Student: The target is a DUF4189 domain-containing protein from Pasteurellaceae: MYNSAPPQGGYSNAQVGPPVGSDYYAAIAINKATGDWGWSSGFVGESAAIMDARLHCEKAERGECEGAATQLNGCLAMASSKDKKGNWTYFFSRSGICGTVEQEALLNCQASKAKNCQIEIRQLDAHYKYYMYQ

The starting minibinder is: MTLLELIFEVAGGNLRPARDLLNAMHFILIGMLEYYQRKGDKEKARRVREAIEKIEINMVVVAYLERQ

The predicted pose of the binder on its target:
């Protein structure tokens, strides 16, 4: 389940983006202490993708987020587990083919024998920002 | 202090002009990247990609400063 999508802007086509065939990064950032997360897409640069994901993850007085996963083109997914002590563990999947990343992230969590696996990010497409203007 | 931080102080926290300019530059440079990639000019494509990456960092810094 995709927790939130970026707003499209009611009048903007500023997200009418670069041509197809460009290489873009998506990124995910996490806060293991709070369970907060953030994401980014549509960046040519990996570092900027990470910085933007961290910016969206960070909330006042809840500590800093860290970059956790990136993908050049294709998709990311993230599952989470919380242990009995309240510690968060995150499991990622990434693929150039987006159709199975959600199931793969869940399987990665389950294969680690973590309990209470759940999906946080179902399918984050690196081209998401530009896709919505097709 | 960066140039963007100085602009923030002078503009009283309104960074919309800087954001709009960075978005426009980003759009143009990505178009240039596609052009040089289609022509097979790897060196110019590399230079344009480097410029795009710098613009993207500035876009994120502006976003950060707008939250302040």
């Amino acid at each position: 389940m995709y927790n939130s999508a970026p707003p499209q802007g009611g009048y903007s086509n500023a997200q009418v983006g670069p041509p197809v065939g460009s290489d873009y990064y998506a990124a995910i950032a996490i806060n293991k202490a709070t369970g907060d997360w953030g994401w980014s897409s549509g960046f040519v640069g990996e570092s900027a993708a990470i910085m933007d994901a961290r910016l969206h993850c960070e909330k006042a007085e809840r500590g800093e987020c860290e970059g956790a996963a990136t993908q050049l083109n294709g998709c990311l997914a993230m599952a989470s587990s919380k242990d009995k002590k309240g510690n968060w563990t995150y499991f990622f999947s990434r693929s150039g083919i987006c159709g199975t990343v959600e199931q793969e992230a869940l399987l990665n969590c389950q294969a680690s024998k973590a309990k209470n696996c759940q999906i946080e990010i179902r399918q984050l497409d690196a081209h998401y920002k530009y896709y919505m203007y097709q | 202090m960066t140039l963007l931080e100085l602009i923030f102080e002078v503009a009283g926290g309104n960074l919309r002009p800087a954001r709009d300019l960075l978005n426009a530059m980003h759009f143009i440079l990505i178009g240039m990247l596609e052009y040089y990639q289609r022509k097979g000019d790897k060196e110019k494509a590399r230079r344009v990609r480097e410029a795009i990456e710098k613009i993207e960092i500035n876009m994120v810094v502006v976003a950060y400063l707008e939250r302040q």

Tutor: All structures and binding outcomes here are computed predictions, not measurements.

Student: Is the F27Q+E53P+I57A variant predicted to bind worse than the starting binder?

Tutor: Yes, far worse, and it has no reliable pose. In the binder's third helix, Glu53 originally rests on target Gly45, and Ile57 on target Ser47, Ala48 and Met51. Binder Phe27, in helix 2, makes no consistent contact. Proline may distort the helix and alanine may leave a gap, but their effects can't be separated.

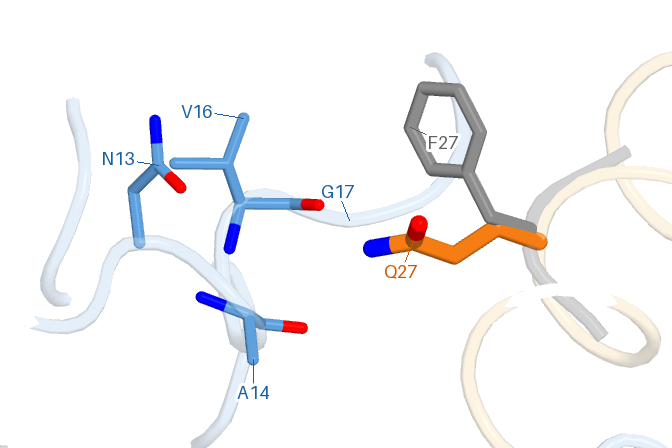
F27Q overlaid on the earlier pose, with the old side chain gray, the new one orange, and target Asn13, Ala14, Val16 and Gly17 blue. Here and below, any dashes link polar atoms that lie close in one sampled model; only those that persist from model to model count as bonds in the text.

Student: Would R49F+I52R+E56K tighten or loosen the predicted grip?

Tutor: Loosen it greatly, leaving the placement uncertain. In the parent sequence, all three helix 3 residues lie against target Val44. Binder Glu56 also touches target Phe43 and hydrogen-bonds to the backbone of Val44 and Gly45. Lysine cannot accept such bonds, which is one plausible cause.

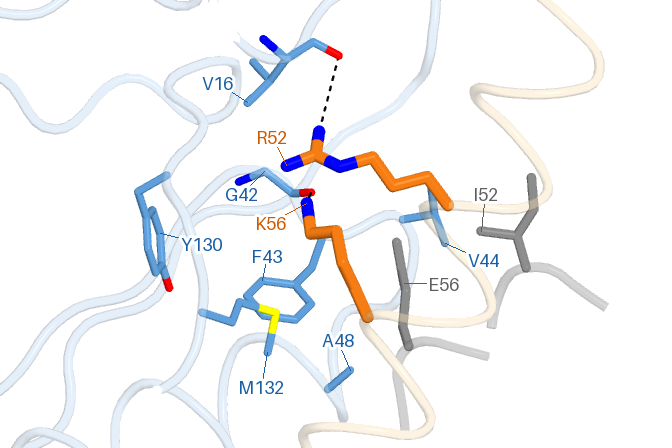
E56K and I52R near target Phe43, Val44 and Met132.

Student: Describe the predicted binding consequence of E53W+E56A+Y64F.

Tutor: Decline. It is steep, and no dependable pose emerges. The binder loses its Glu56 carboxylate again, gains bulk where Glu53 meets target Gly45, and drops the hydroxyl from Tyr64, which lies on target Leu55. Any of these could contribute.

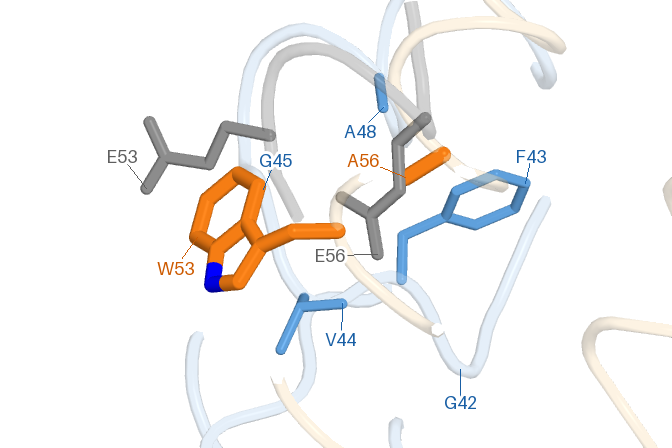
E56A and E53W beside target Phe43, Val44 and Gly45.

Student: Is E56V alone a predicted upgrade over the parent sequence?

Tutor: No, it's a large downgrade, with no settled binding mode. Valine offers a nonpolar surface for target Phe43 and Val44, but its side chain cannot hydrogen-bond to the backbone, and it suits a helix less well.

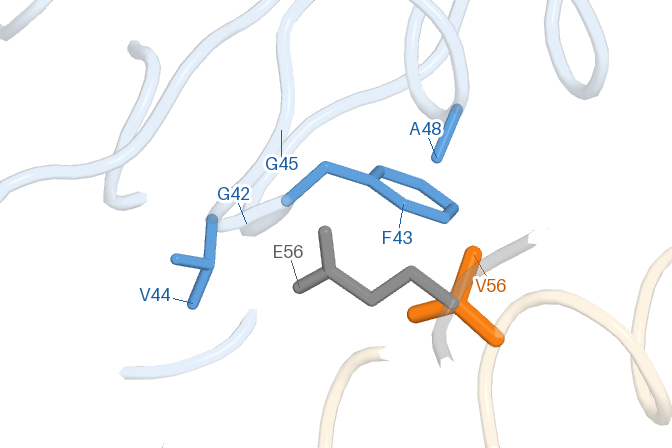
E56V beside target Phe43, Val44 and Gly45.

Student: Is E56G expected to bind worse than the parent sequence?

Tutor: Yes, much worse, and its position on the target is unclear. Glycine removes the side chain that supplies both packing and hydrogen bonds, and may also make helix 3 more flexible.

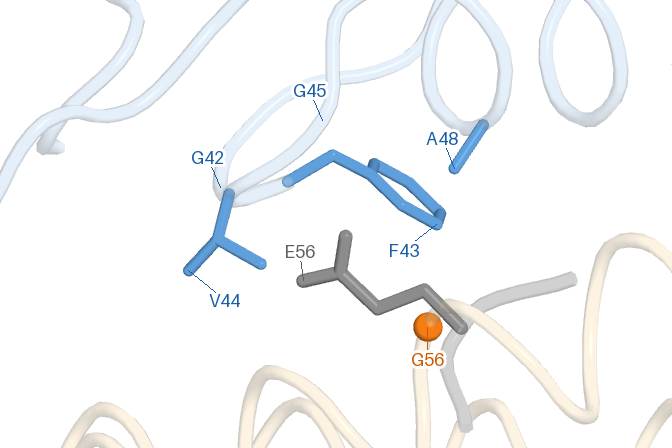
E56G near target Phe43, Val44 and Gly45.

Student: Would E56A tighten or loosen the modelled grip?

Tutor: Loosen it sharply, again without a trustworthy pose. Alanine favors helices, so a weakened helix is an unlikely common explanation. All three single mutations point to the loss of glutamate's contacts, probably its bonds to the target backbone.

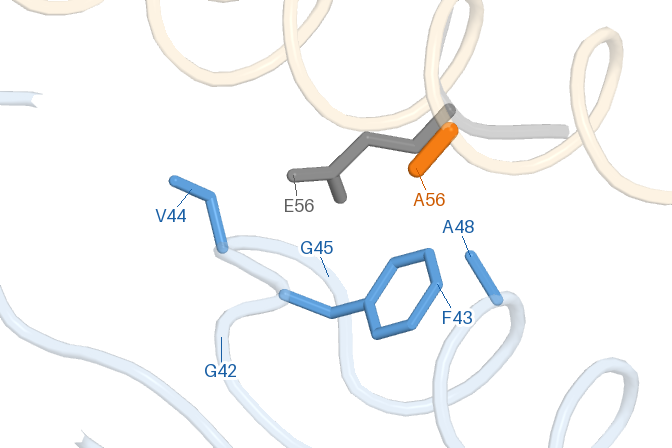
E56A overlaid on the earlier pose, near target Phe43, Val44 and Gly45.

Student: What is the predicted effect of R67M on binding?

Tutor: None. Near the end of helix 3, Arg67 leans on target Leu55 and hydrogen-bonds to its backbone. Methionine keeps only the packing, so that bond appears dispensable. The parent sequence stays unchanged.

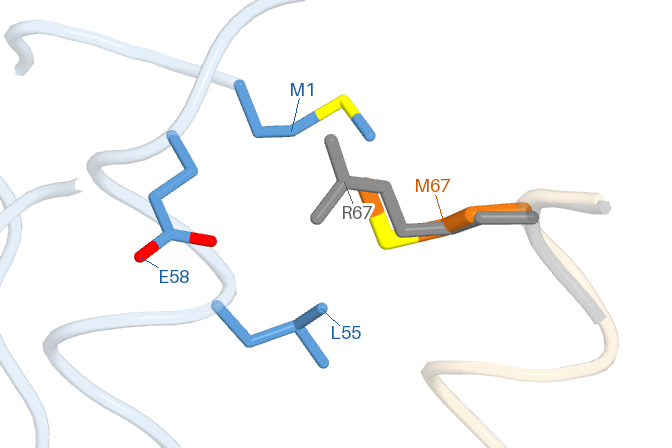
R67M with target Met1, Leu55 and Glu58.

Student: Is R49I+E53R+A63D an upgrade for predicted binding?

Tutor: No, it's a major downgrade, and the binder can't be placed reliably. Its Arg49 and Glu53 normally meet target Val44 and Gly45, while its Ala63 grazes target Leu55. Aspartate there might be repelled by target Asp52, though no single mutation can be blamed.

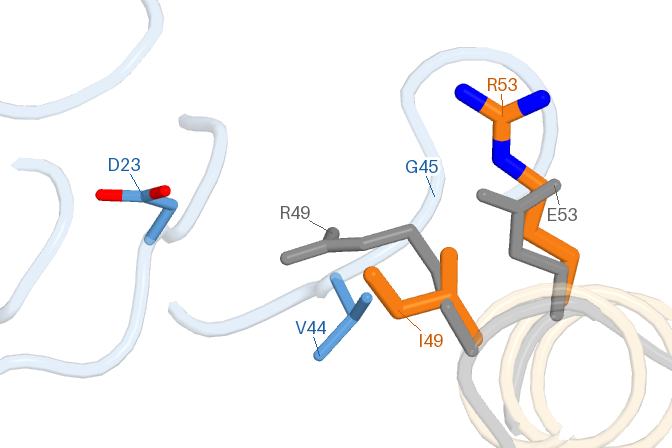
E53R and R49I overlaid on the earlier pose, near target Asp23, Val44 and Gly45.

Student: Is A63K predicted to bind worse than the parent sequence?

Tutor: No, it's better. Where alanine hardly reaches target Leu55, lysine packs against Leu55 and Asp52 on the target helix and forms a salt bridge with Asp52. Its long hydrocarbon stem and positive tip seem to suit this pairing of nonpolar and acidic residues. A63K joins the parent sequence.

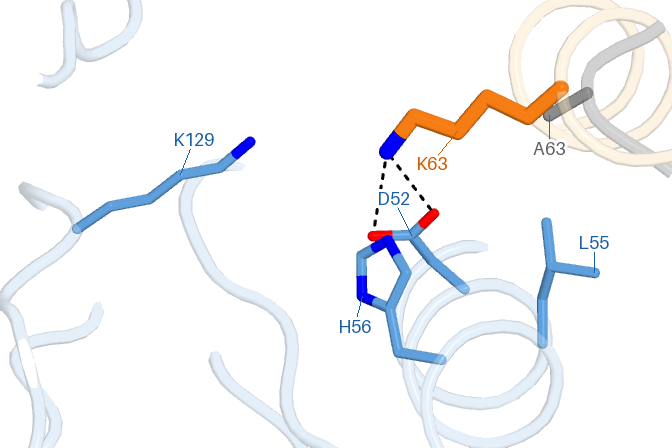
A63K with target Asp52, Leu55, His56 and Lys129.

Student: Would F27Y+E56Y+Y64M tighten or loosen the computed grip?

Tutor: Loosen it severely, with no credible pose. Binder Phe27 has no stable contact to lose, and Tyr64 rests on target Leu55. Given the single mutations, the likeliest cause is a bulky ring replacing Glu56 where it bonds to the target backbone.

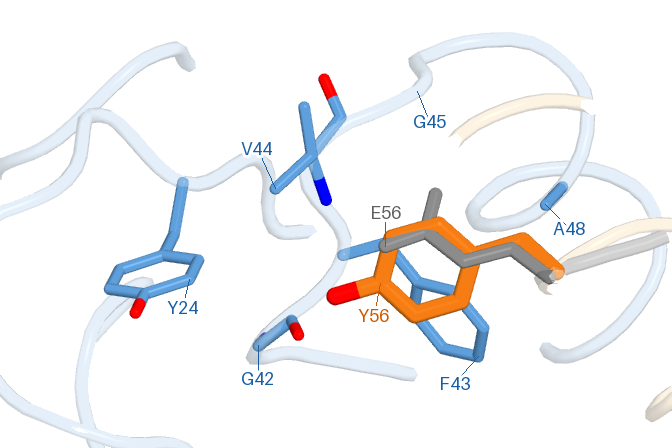
E56Y overlaid on the earlier pose, near target Tyr24, Phe43, Val44 and Gly45.

Student: Give me a verdict on the predicted binding consequence of I30V+M59I+Y64R.

Tutor: None. Binder Ile30 sits against target Tyr24 and Val44, which the shorter valine only brushes. Position 59 makes no steady contact either way, and Arg64 lies on target Leu55 as tyrosine does. These mutations aren't kept.

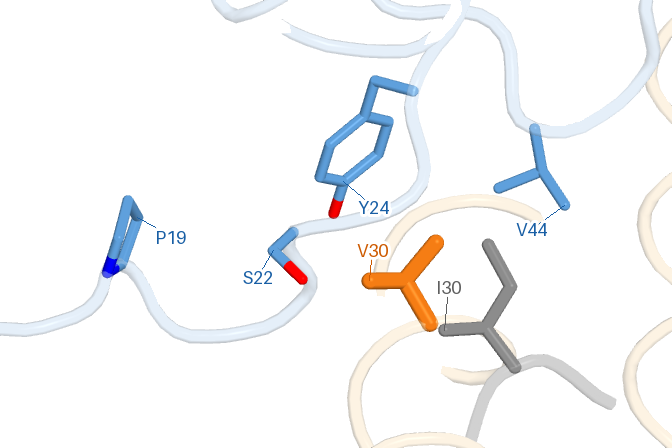
I30V near target Tyr24 and Val44.

Student: Is E34D a predicted upgrade over the parent sequence?

Tutor: No, it's a sideways move. This helix 2 residue only skims target Val20 with either acidic side chain, so shortening it probably sacrifices little. Glu34 stays.

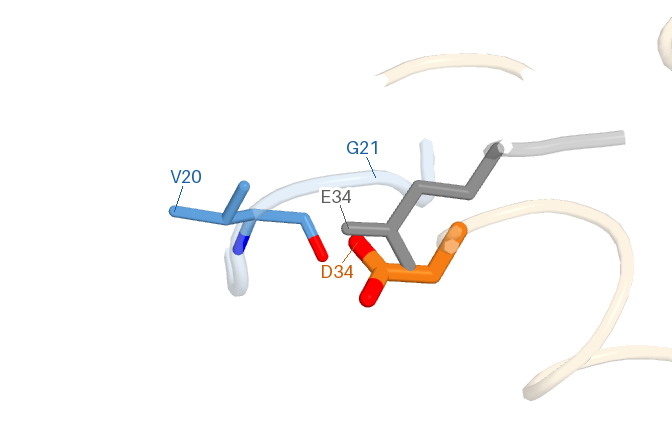
E34D beside target Val20 and Gly21.

Student: Is N23Y+H26R+R38I worse at binding in the predictions?

Tutor: No, it's better, and all three helix 2 mutations enter the parent sequence. Asn23 has no regular partner, whereas Tyr23 packs against target Tyr131 and Tyr133, an aromatic side chain meeting an aromatic patch. His26 only grazes target Gly42, while the longer Arg26 hydrogen-bonds to its backbone. Position 38 has no steady contact before or after.

The pose also shifts, so binder Met59 now meets target Met132 and binder Lys63 bonds to that residue's backbone. Engaging this loop plausibly helps, but no mutation earns the credit alone.

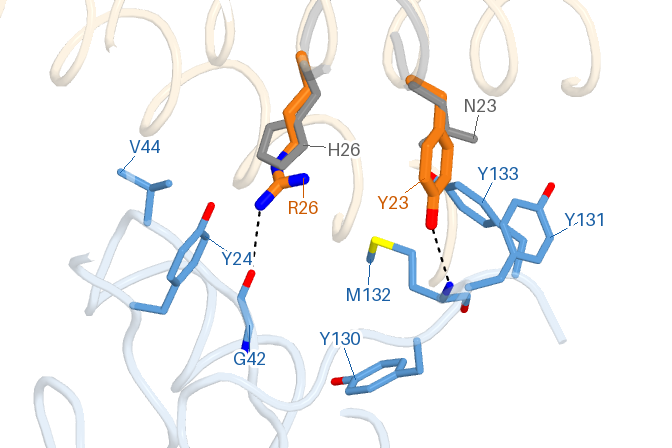
H26R and N23Y, with the old binder overlaid on the new pose, near target Gly42, Tyr131, Met132 and Tyr133.

Student: Would L33W tighten or loosen the predicted grip?

Tutor: Neither, likely. Leu33, in helix 2, makes no lasting contact, while tryptophan reaches target Ser22, Asp23 and Val44. The contacts don't explain why this extra packing brings no gain. Leu33 stays.

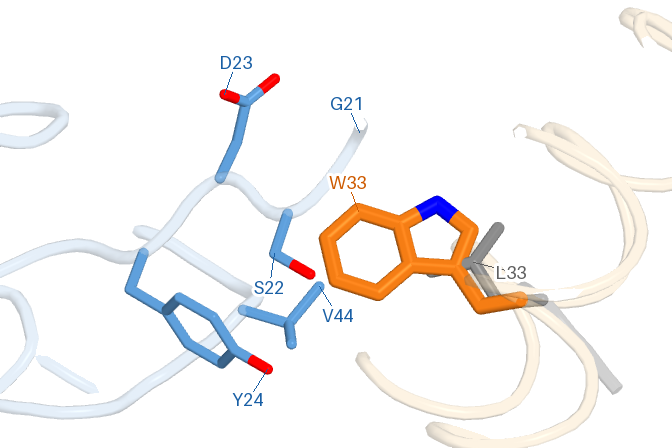
L33W with target Ser22, Asp23 and Val44.

Student: Describe the modelled effect of Q37K on binding.

Tutor: None. Binder Gln37 brushes target Val20 and Gly21, whereas lysine hydrogen-bonds to target Ser22 and forms a salt bridge with Asp23. Perhaps the cost of shedding water offsets these bonds to the loop. It isn't carried forward.

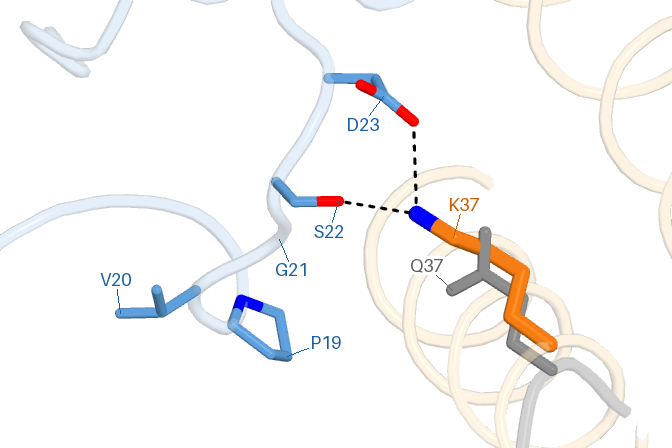
Q37K with target Val20, Gly21, Ser22 and Asp23.

Student: Is Y64R alone an upgrade for expected binding?

Tutor: No, it's a sideways move, so Tyr64 stays. Arginine still lies on target Leu55, presumably through its hydrocarbon stem, suggesting that no ring is required. Binder Lys63 loses its bond to the target's Met132 backbone at no evident cost.

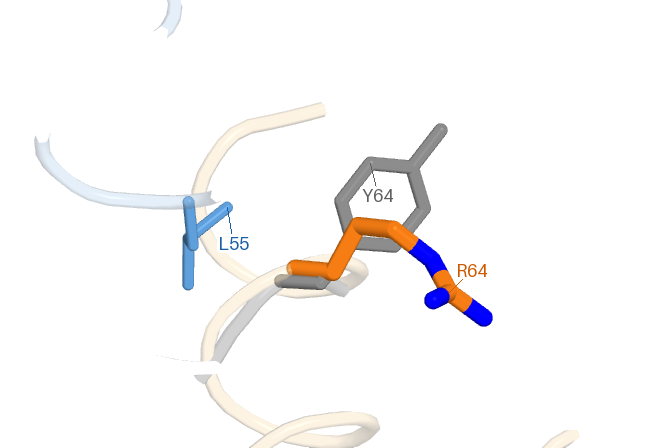
Y64R beside target Leu55.

Student: Is V61I predicted to bind worse than the parent sequence?

Tutor: No, they're comparable, and Val61 stays. Both side chains at this helix 3 position scarcely reach target Met51, so the extra carbon seems to add little. The bond from binder Lys63 to target Met132 again disappears.

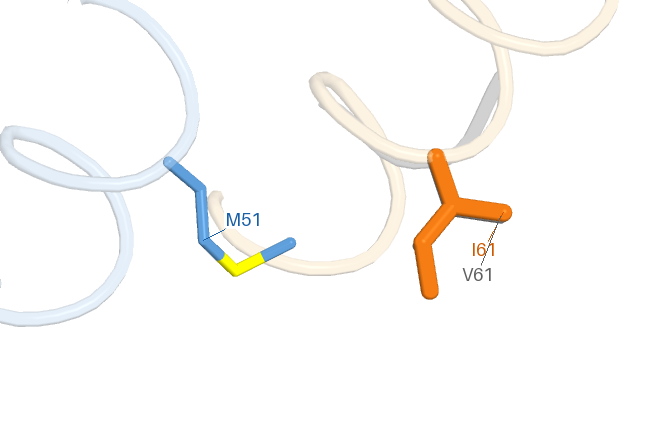
V61I beside target Met51.

Student: Would R49W tighten or loosen the modelled grip?

Tutor: Loosen it, so Arg49 stays. Tryptophan rests on target Val44 as arginine does, but target Met132 loses both its packing with binder Met59 and its bond to binder Lys63. The bulky ring or the missing charge may change how helix 3 sits, though that is tentative.

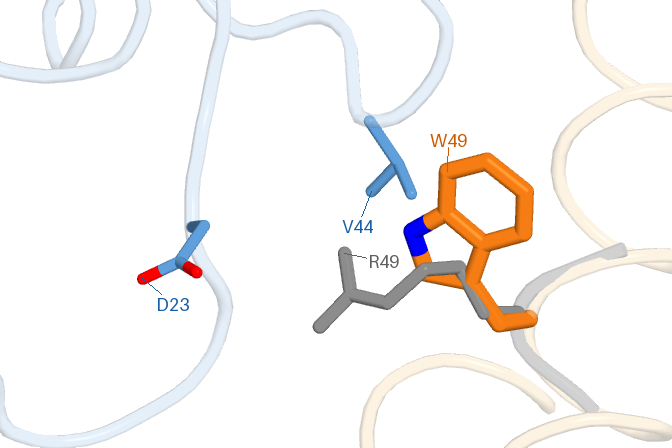
R49W near target Asp23 and Val44.

Student: What is the predicted binding consequence of L33W+E34D+R67M?

Tutor: None. Binder Trp33 adds contacts with target Ser22, Asp23 and Val44. Glu34 packs against target Val20 in the current parent sequence, but aspartate barely reaches it. Met67 stays on target Leu55 while giving up arginine's hydrogen bonds to target Tyr2 and the Leu55 backbone. Gains and losses may cancel, and the variant isn't kept.

The pose shifts too, and the same contacts with target Met132 vanish as with R49W, so their loss alone doesn't explain that earlier decline.

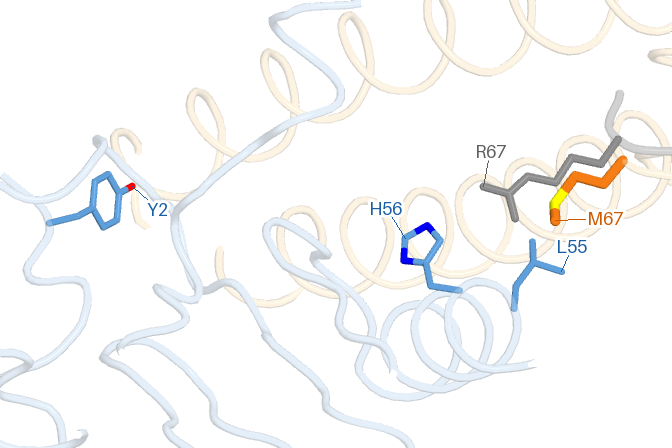
R67M with target Tyr2, Leu55 and His56.

Student: Which design comes out best overall?

Tutor: The one carrying N23Y+H26R+R38I+A63K, which has a confidently modelled interface and is predicted to bind far better than the start: MTLLELIFEVAGGNLRPARDLLYAMRFILIGMLEYYQIKGDKEKARRVREAIEKIEINMVVVKYLERQ

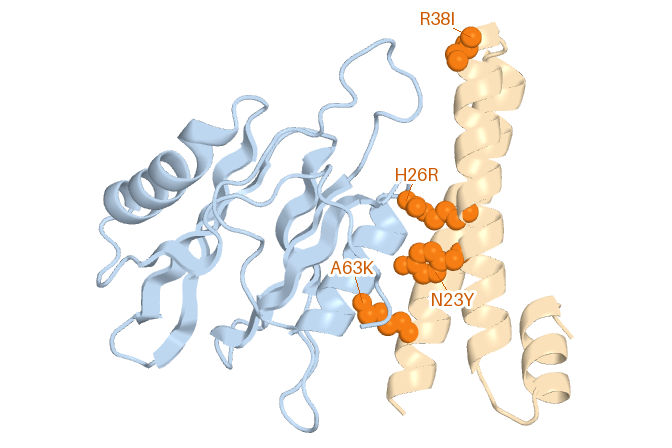
The final complex, with the target pale blue, the binder pale orange, and side chains that differ from the start as orange spheres.

Student: What does this target want from a binder?

Tutor: Above all, the predictions favor glutamate at binder position 56, bonding to the backbone of target Val44 and Gly45. Around it, helix 3 supplies packing: Arg49, Ile52 and Glu53 cover that same loop, while nonpolar Ile57 and Val60 meet the target helix around Met51. Lysine is favored at 63, pairing with target Asp52.

On helix 2, aromatic Tyr23 and the hydrogen-bond donor Arg26 are favored as part of a group with Ile38, which makes no steady contact. In that pose, binder Arg19, Tyr23, Met59, Val62 and Lys63 engage the target loop from Tyr131 to Tyr133. Binder positions 64 and 67 are more forgiving, tolerating arginine and methionine respectively, which still cover target Leu55.

The predictions argue against replacing Glu56 or putting tryptophan at 49. Proline in helix 3, alanine at 57 and aspartate at 63 are suspect, though they appear only in combinations. Extra contacts from binder positions 33 and 37 to target Ser22 and Asp23 bring no predicted gain.